The target is a phage head-tail joining protein from Oxalobacter; the sequence used, possibly one domain of it, is: MAFTVEQFNAVEKALANGLLEVDYGGKRVRYRSMDELLRVRNLMRSELTASGLISGGNSNRGPAALAIFSRD
The starting binder is a nanobody, with residues numbered sequentially along the chain: QVQLVESGGGLVQAGGSLRLSCTASGRTLRIFYMAWFRQAPGKERDRVSAIDTYDGETWYHDSVKGRFTISRDNAKNTVYLQMNSLKPEDTAVYYCAAASVFSGDSPDDYDYWGQGTQVTVSS

Structure prediction before any mutation:
Amino acid sequence: MAFTVEQFNAVEKALANGLLEVDYGGKRVRYRSMDELLRVRNLMRSELTASGLISGGNSNRGPAALAIFSRD
Amino acid sequence: QVQLVESGGGLVQAGGSLRLSCTASGRTLRIFYMAWFRQAPGKERDRVSAIDTYDGETWYHDSVKGRFTISRDNAKNTVYLQMNSLKPEDTAVYYCAAASVFSGDSPDDYDYWGQGTQVTVSS
Repeated sequence: MAFTVEQFNAVEKALANGLLEVDYGGKRVRYRSMDELLRVRNLMRSELTASGLISGGNSNRGPAALAIFSRD
Repeated sequence: QVQLVESGGGLVQAGGSLRLSCTASGRTLRIFYMAWFRQAPGKERDRVSAIDTYDGETWYHDSVKGRFTISRDNAKNTVYLQMNSLKPEDTAVYYCAAASVFSGDSPDDYDYWGQGTQVTVSS
């Protein structure tokens, strides 16, 4: 997994402002549509949630599974 | 974890054609962008063509436009590079590369790489 929380926050900031351009630590990337940017954001959120680096908004597993989620 | 395997390289006369294939395996649902790079001896690795595997949008370096065509078969997790009207200056090792976040023009923008396949175009 190559994503960081900083990268995810950059994508969220662009989406909140209605922008297609994301600044990834000095590298400015312009997406072709909001659909493309949302696709990338959704992948980042899924991967970072599964790795325990950000909080999941919805859990399909009980409280005991939270420790297991941090393993992959 | 994604593995990329190229095939289809070889020796061909100028004016000839080759088709390269790149098959992805592993966690391939994470791959939104695929590209072909090439590296000639003493040169940097340069992007030749790219494709968004989700919507099919393509990109070509000016030096190959009209001669090369990138395409995909998502059912086989495979992209192809059809190379027509080959010239000696197309001689290089061709690499398949993949990324999840954006389609960059630099090798540093790609997370996964194949081993490369040699293309040699003789006069």
Every structure and every outcome described here was computed by a model; none was measured in an experiment.

The first design carried two mutations, Y54→E in CDR2 and D109→G in CDR3. The verdict on Y54→E with D109→G was strongly reduced binding, as predicted, so the starting sequence remained the working design. Y54 had lain against the target's R39, and D109 had formed a salt bridge with the target's K27. The model could not place either new side chain reliably. G has no side chain charge to offer K27, which may be part of the problem, but the two changes were not separated.

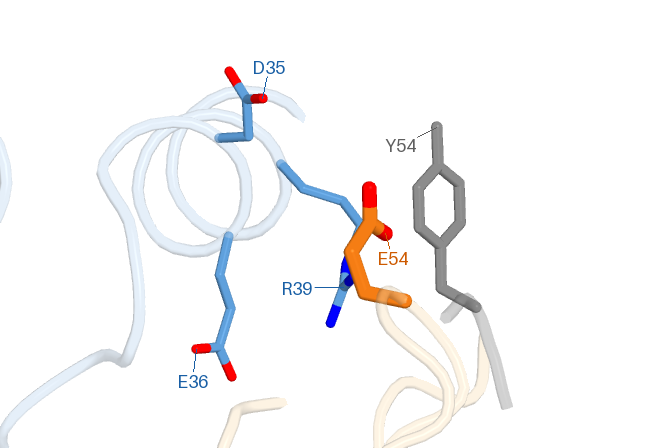
Y54→E laid onto the earlier design's pose, with the old side chain in gray, the new one in orange and target residues D35, E36 and R39 in blue. The close-ups each come from a single predicted structure, whose polar contacts are dashed; a bond that most other predictions lack is treated as absent in the text.

Next came F32→V and Y33→R, neighbors in CDR1. Given F32→V and Y33→R, the model expected binding that was diminished, and the working design stayed as it was. F32 had rested on R39, V40 and L43 of a target helix, while Y33 had hydrogen-bonded to E36 and R39. V32 found no lasting partner, and R33 ended up near the target's R32, where two positive charges should repel. The whole pose also shifted: D52 lost its salt bridge with R39 and D55 lost its own with R32. Which mutation did the harm cannot be told from this pair.

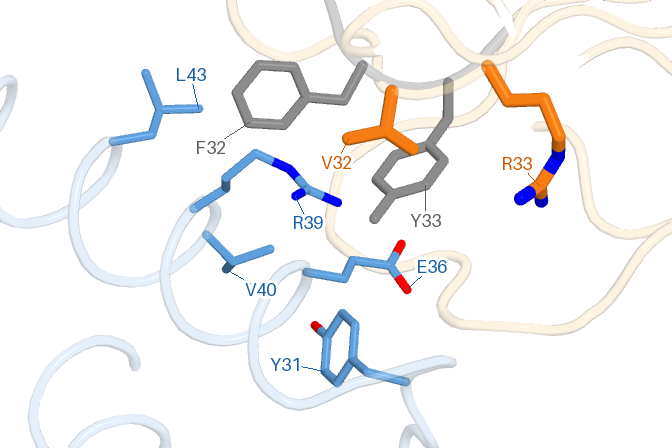
Y33→R and F32→V, shown with target residues Y31, E36, R39, V40 and L43.

The next design changed position 32 alone, F32→N. With F32→N, the association of this binder with the target seemed to improve in the model, and N32 entered the working design. The aromatic ring's contacts with R39, V40 and L43 gave way to a hydrogen bond with R39, and W59 in CDR2 now rested on R32. A plausible reading is that a polar side chain suits the charged R39 better than a greasy one does.

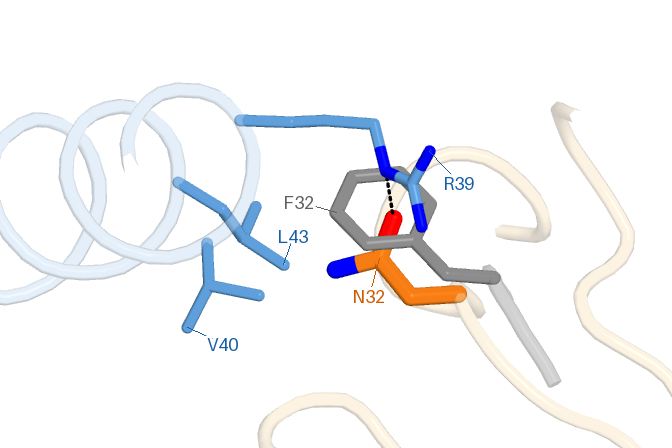
F32→N, shown with target residues R39, V40 and L43.

R30→M in CDR1 was then combined with Y54→G in CDR2. Upon R30→M and Y54→G, the complex with the target was predicted to form more readily, so both were carried forward. R30 had made a salt bridge with E47. M30 gave up that charge pairing but still lay against E47 and also reached F3, a hydrophobic residue in a target loop. G54 only grazed R39, where Y54 had made fuller contact. The new contact between M30 and F3 may explain the gain, though the pair was never split.

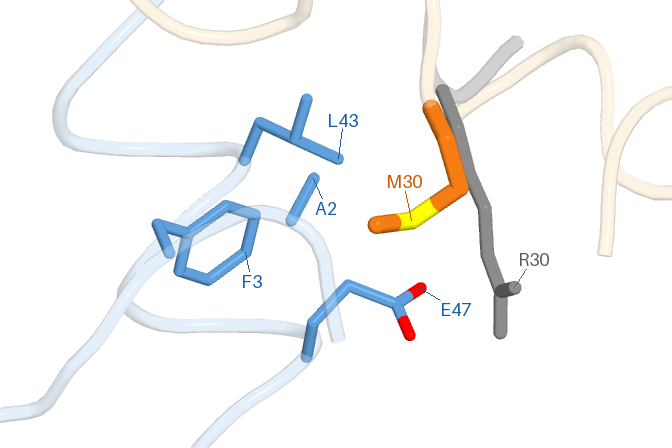
R30→M, shown with target residues A2, F3, L43 and E47.

Position 33 returned in the next design, as Y33→R with D55→G in CDR2. It would seem that Y33→R with D55→G left predicted affinity for the target much lower, and the working design was kept. Y33 had touched and hydrogen-bonded to E36, and D55 had held R32 through a salt bridge. Neither replacement was placed with any certainty. G55 cannot form that salt bridge, which is one likely cost, but R33 may have cost something too.

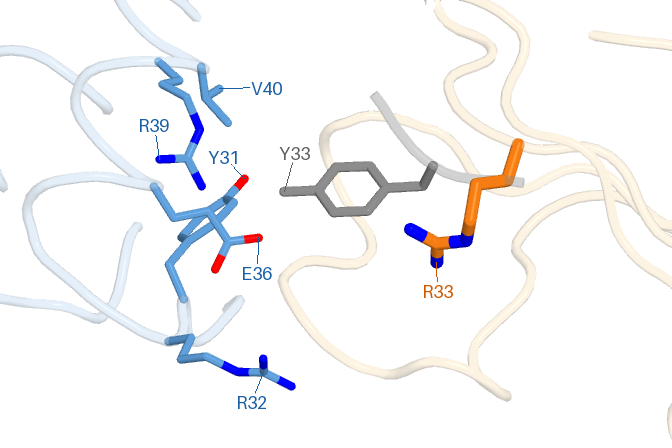
Y33→R, shown with target residues Y31, R32, E36, R39 and V40.

The following design paired D55→Q with D111→F in CDR3. The verdict on D55→Q with D111→F was sharply reduced binding in the model, and neither was kept. Q55 swapped the salt bridge with R32 for a hydrogen bond to S33. F111 lay against A2, just as D111 had. E57, nearby in CDR2, took up a salt bridge with R32, yet the prediction still fell. Position 55 seems to lose something when its own charge pairing with R32 goes, although F111 cannot be cleared of blame.

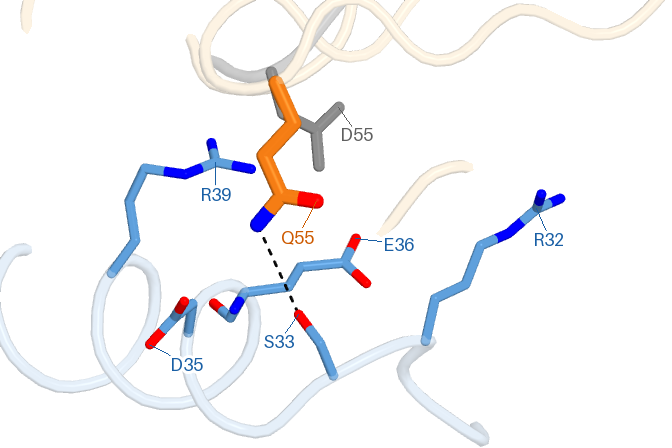
D55→Q, shown with target residues R32, S33, D35, E36 and R39.

Then came D52→K in CDR2 with Y112→V in CDR3. Given D52→K and Y112→V, the model expected binding that was greatly diminished, so the working design did not change. D52 had bridged both R32 and R39, despite sitting close to the like-charged E36. Y112 had made only slight contact with A2. Neither new residue had a dependable position. K52 would bring a positive charge to two arginines, so repulsion is the natural suspect.

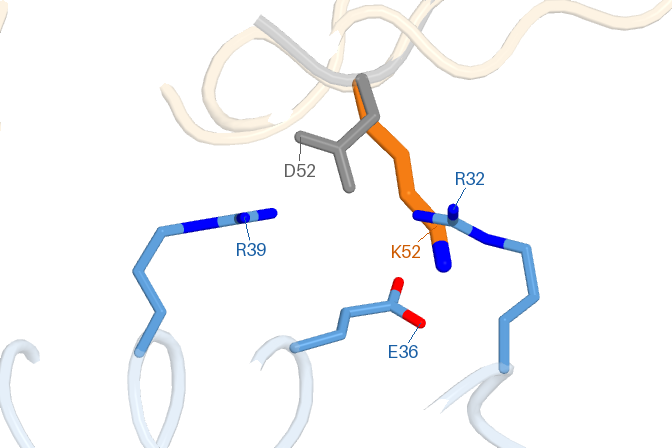
D52→K laid onto the earlier design's pose, shown with target residues R32, E36 and R39.

The next two mutations were R27→L in CDR1 and S100→D in CDR3. With R27→L and S100→D, the association of this binder with the target seemed to deteriorate badly in the model, and both were dropped. R27 had formed a salt bridge with E47, and S100 had rested on F3. The model was unsure where either replacement went. L27 has no charge with which to answer E47, a probable weakness, but the effect of D100 is mixed in with it.

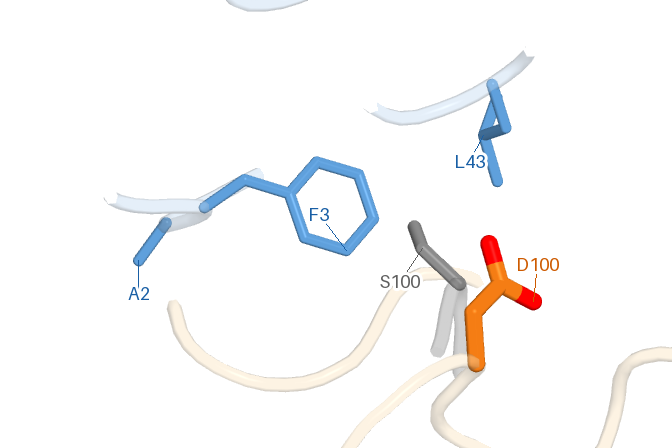
S100→D, shown with target residues A2, F3 and L43.

Now Y33→R was tried by itself. Upon Y33→R, the complex with the target was predicted to form far less readily, and Y33 stayed. This design isolated the mutation. On paper, a positive R facing the negative E36 looks attractive, but R33 settled on no lasting target contact. N32 picked up a hydrogen bond to E36, while the shifted pose cost M30 its contact with E47, S100 its contact with F3 and V101 its contact with Y24. Repulsion from the nearby R32 and R39 may have outweighed any pull from E36.

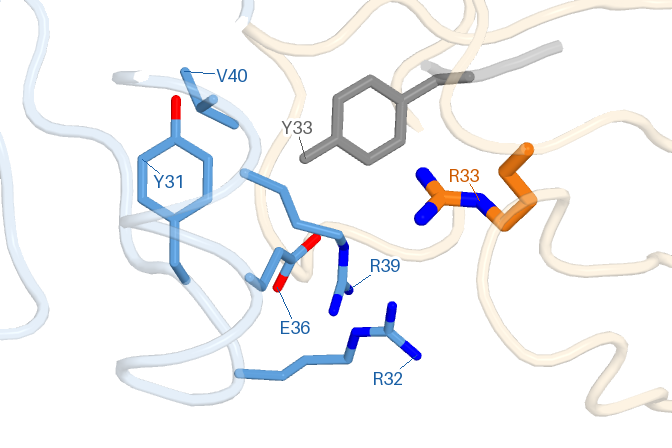
Y33→R on its own, shown with target residues Y31, R32, E36, R39 and V40.

Two CDR3 residues changed in the next design, F102→M and D109→Y. It would seem that F102→M with D109→Y left predicted affinity for the target much lower, and the working design held its place. F102 had sat among Y24, K27, V29 and Y31, while D109 had bridged K27. Neither M102 nor Y109 could be positioned with confidence. Y109 lacks the negative charge that paired with K27, which may have hurt, but the loss of the aromatic ring at 102 could matter equally.

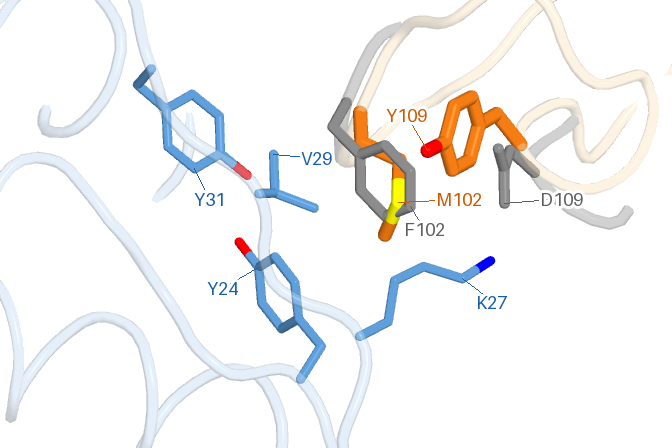
F102→M and D109→Y, shown with target residues Y24, K27, V29 and Y31.

L29→P and Y33→V, both in CDR1, followed. The verdict on L29→P with Y33→V was strongly reduced binding, again as predicted, and neither was adopted. L29 had made only light contact with L43, whereas Y33 had both touched and hydrogen-bonded to E36. The model offered no reliable placement for the new pair. V has no polar group with which to bond E36, a likely loss, though the rigid P nearby leaves the cause open.

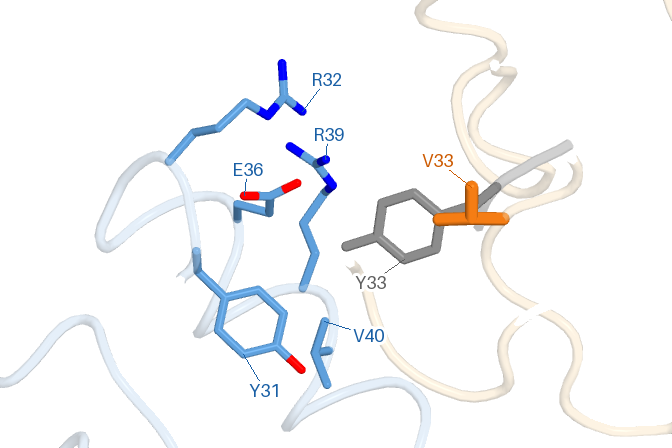
Y33→V, shown with target residues Y31, R32, E36, R39 and V40.

The next design joined M30→S in CDR1 to V101→F in CDR3. Given M30→S and V101→F, the model expected binding that was much diminished, and both were set aside. F101 kept all of V101's contacts with F3, Y24 and M44, kept the backbone hydrogen bond to Y31, and added Q7. S30, however, lost F3 and only brushed L43 and E47. The small, polar S may be a poor stand-in for M beside F3, but F101 was not tested apart from it.

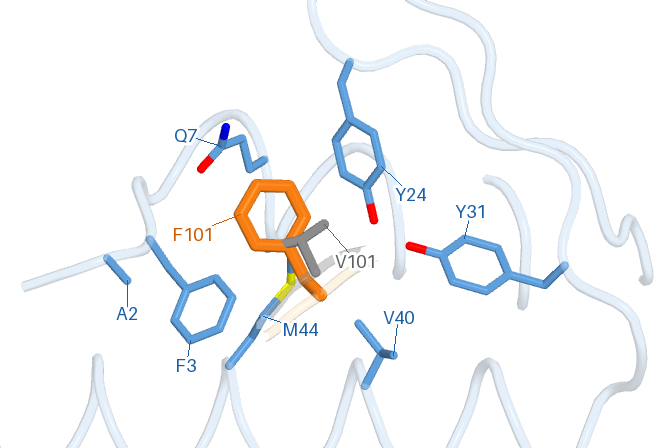
V101→F, shown with target residues A2, F3, Q7, Y24, Y31, V40 and M44.

Then N32→D in CDR1 was combined with F102→Y in CDR3. With N32→D and F102→Y, the association of this binder with the target seemed to deteriorate severely in the model, so N32 and F102 remained. N32 had hydrogen-bonded to R39, and F102 had filled its site among Y24, K27, V29 and Y31. Neither substitute was located with confidence. Charge alone would favor D beside R39, so the contacts do not explain this result.

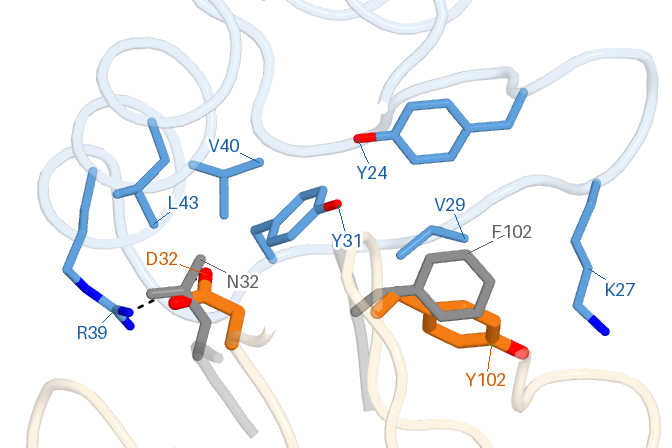
F102→Y and N32→D, shown with target residues Y24, K27, V29, Y31, R39, V40 and L43.

Both CDR2 aspartates were lengthened next, D52→E and D55→E. Upon D52→E and D55→E, the complex with the target was predicted to form far less readily, and the aspartates stayed. E52 kept its salt bridge with R39 but lost the one with R32. E55 also lost R32, hydrogen-bonding to S33 instead and sitting near the like-charged D35. E57 bridged R32, and N32 lost its bond to R39. The charge was unchanged, so the extra length of E is the likely culprit, at one position or both.

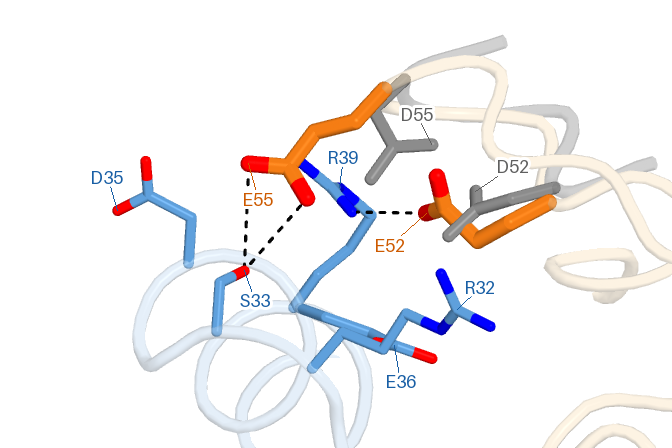
D52→E and D55→E, shown with target residues R32, S33, D35, E36 and R39.

Y33→S came alone. It would seem that Y33→S left predicted affinity for the target much lower, and Y33 was retained. S keeps a hydroxyl but loses the aromatic ring that had rested against E36, and the model could not settle on a position for it. The hydroxyl by itself appears not to be enough here.

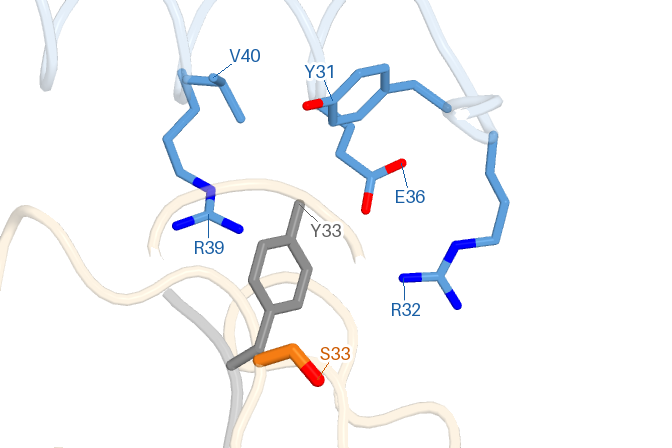
Y33→S, shown with target residues Y31, R32, E36, R39 and V40.

The next design held L29→H in CDR1 and P107→S in CDR3. The verdict on L29→H with P107→S was improved binding, by the model's estimate, and both joined the working design. L29 had only skimmed L43, whereas H29 formed a hydrogen bond with E47. Position 107 had no lasting target contact before or after. The polar H29 is therefore the likelier source of the gain, though S107 was never tested separately.

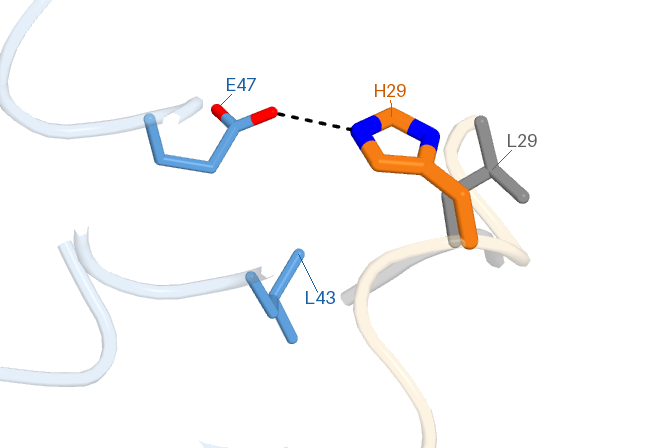
L29→H, shown with target residues L43 and E47.

D55→V in CDR2 and D109→E in CDR3 were then introduced together. Given D55→V and D109→E, the model expected binding that was greatly diminished, so both aspartates were kept. E109 preserved the salt bridge with K27. V55 lost the one with R32 and merely grazed R39, while E57 again bridged R32. The uncharged V55 looks the more probable cause, without proof that E109 was harmless.

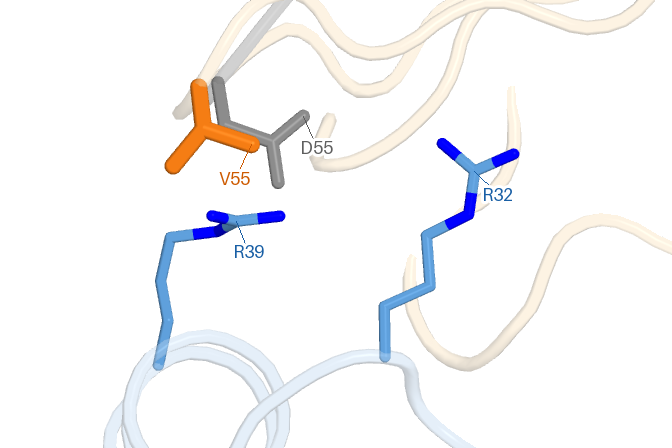
D55→V, shown with target residues R32 and R39.

Next, Y33→W was made alone. With Y33→W, the association of this binder with the target seemed to deteriorate in the model, and Y33 was kept. W33 held on to the hydrogen bond with E36 and the contacts with E36 and V40, and even added Y31. The only recorded loss was W59's contact with R32. Perhaps the larger ring crowded its surroundings, but the contacts explain the result poorly.

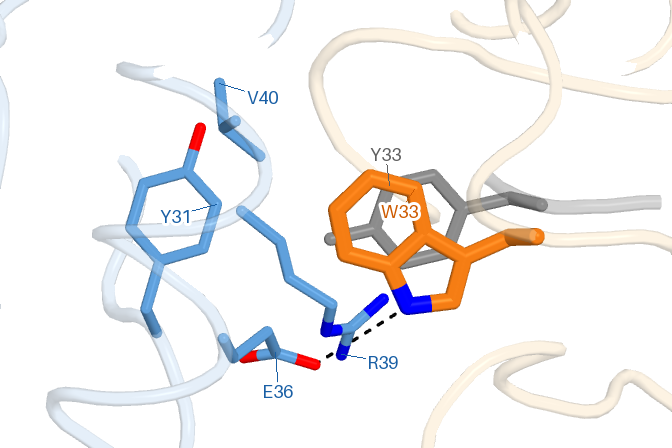
Y33→W, shown with target residues Y31, E36, R39 and V40.

R27→Q in CDR1 then appeared with S100→L in CDR3. Upon R27→Q and S100→L, the complex with the target was predicted to form far less readily, and neither was accepted. R27 had bridged E47, and S100 had rested on F3. Neither new side chain could be placed dependably. Q is polar but uncharged, so it cannot replace the salt bridge; whether L100 added to the damage is unknown.

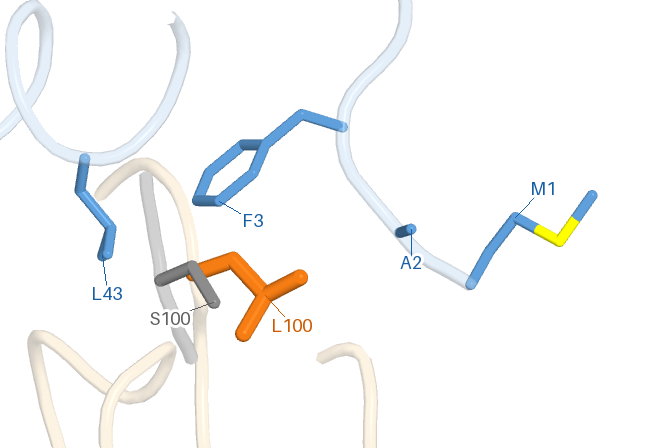
S100→L, shown with target residues M1, A2, F3 and L43.

The overall best was therefore the design carrying R30→M, F32→N, Y54→G, L29→H and P107→S, predicted to be a large improvement on the start: QVQLVESGGGLVQAGGSLRLSCTASGRTHMINYMAWFRQAPGKERDRVSAIDTGDGETWYHDSVKGRFTISRDNAKNTVYLQMNSLKPEDTAVYYCAAASVFSGDSSDDYDYWGQGTQVTVSS

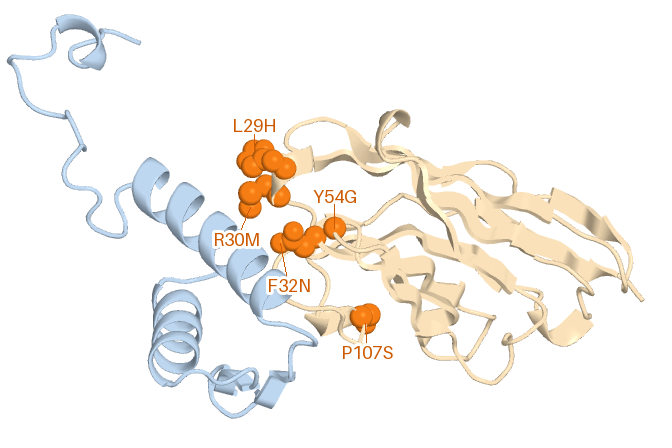
The whole final complex, with the target in pale blue, the binder in pale orange and the side chains that differ from the start as orange spheres.

What, then, do the predictions favor against this target? Its helix presents E36, R39 and E47, and the nearby loop adds R32, so well-matched charge and polarity matter. Position 33 gave the clearest lesson: Y was favored over R, S and W, each tested alone, so neither a hydroxyl nor a large ring was sufficient by itself. At 32, N beside R39 was favored over F.

In CDR2, the predictions favor D at both 52 and 55, facing R32 and R39. Reversing the charge, removing it or lengthening the side chain all went with large losses, though always alongside another mutation. E57 repeatedly bridged R32 without rescuing a changed D55. Toward E47, they favor R27 and probably H29, while M30 appears useful for also reaching F3.

In CDR3, V101 and F102 cover F3, Y24, V29 and their neighbors, and D109 pairs with K27. Keeping a hydrophobic V, an aromatic F and an acid there is the cautious choice, since their replacements were tested only in combination. Above all, avoid adding positive charge near R32 and R39, and do not assume that a side chain of the right charge, or one that makes more contacts, will be predicted to bind better.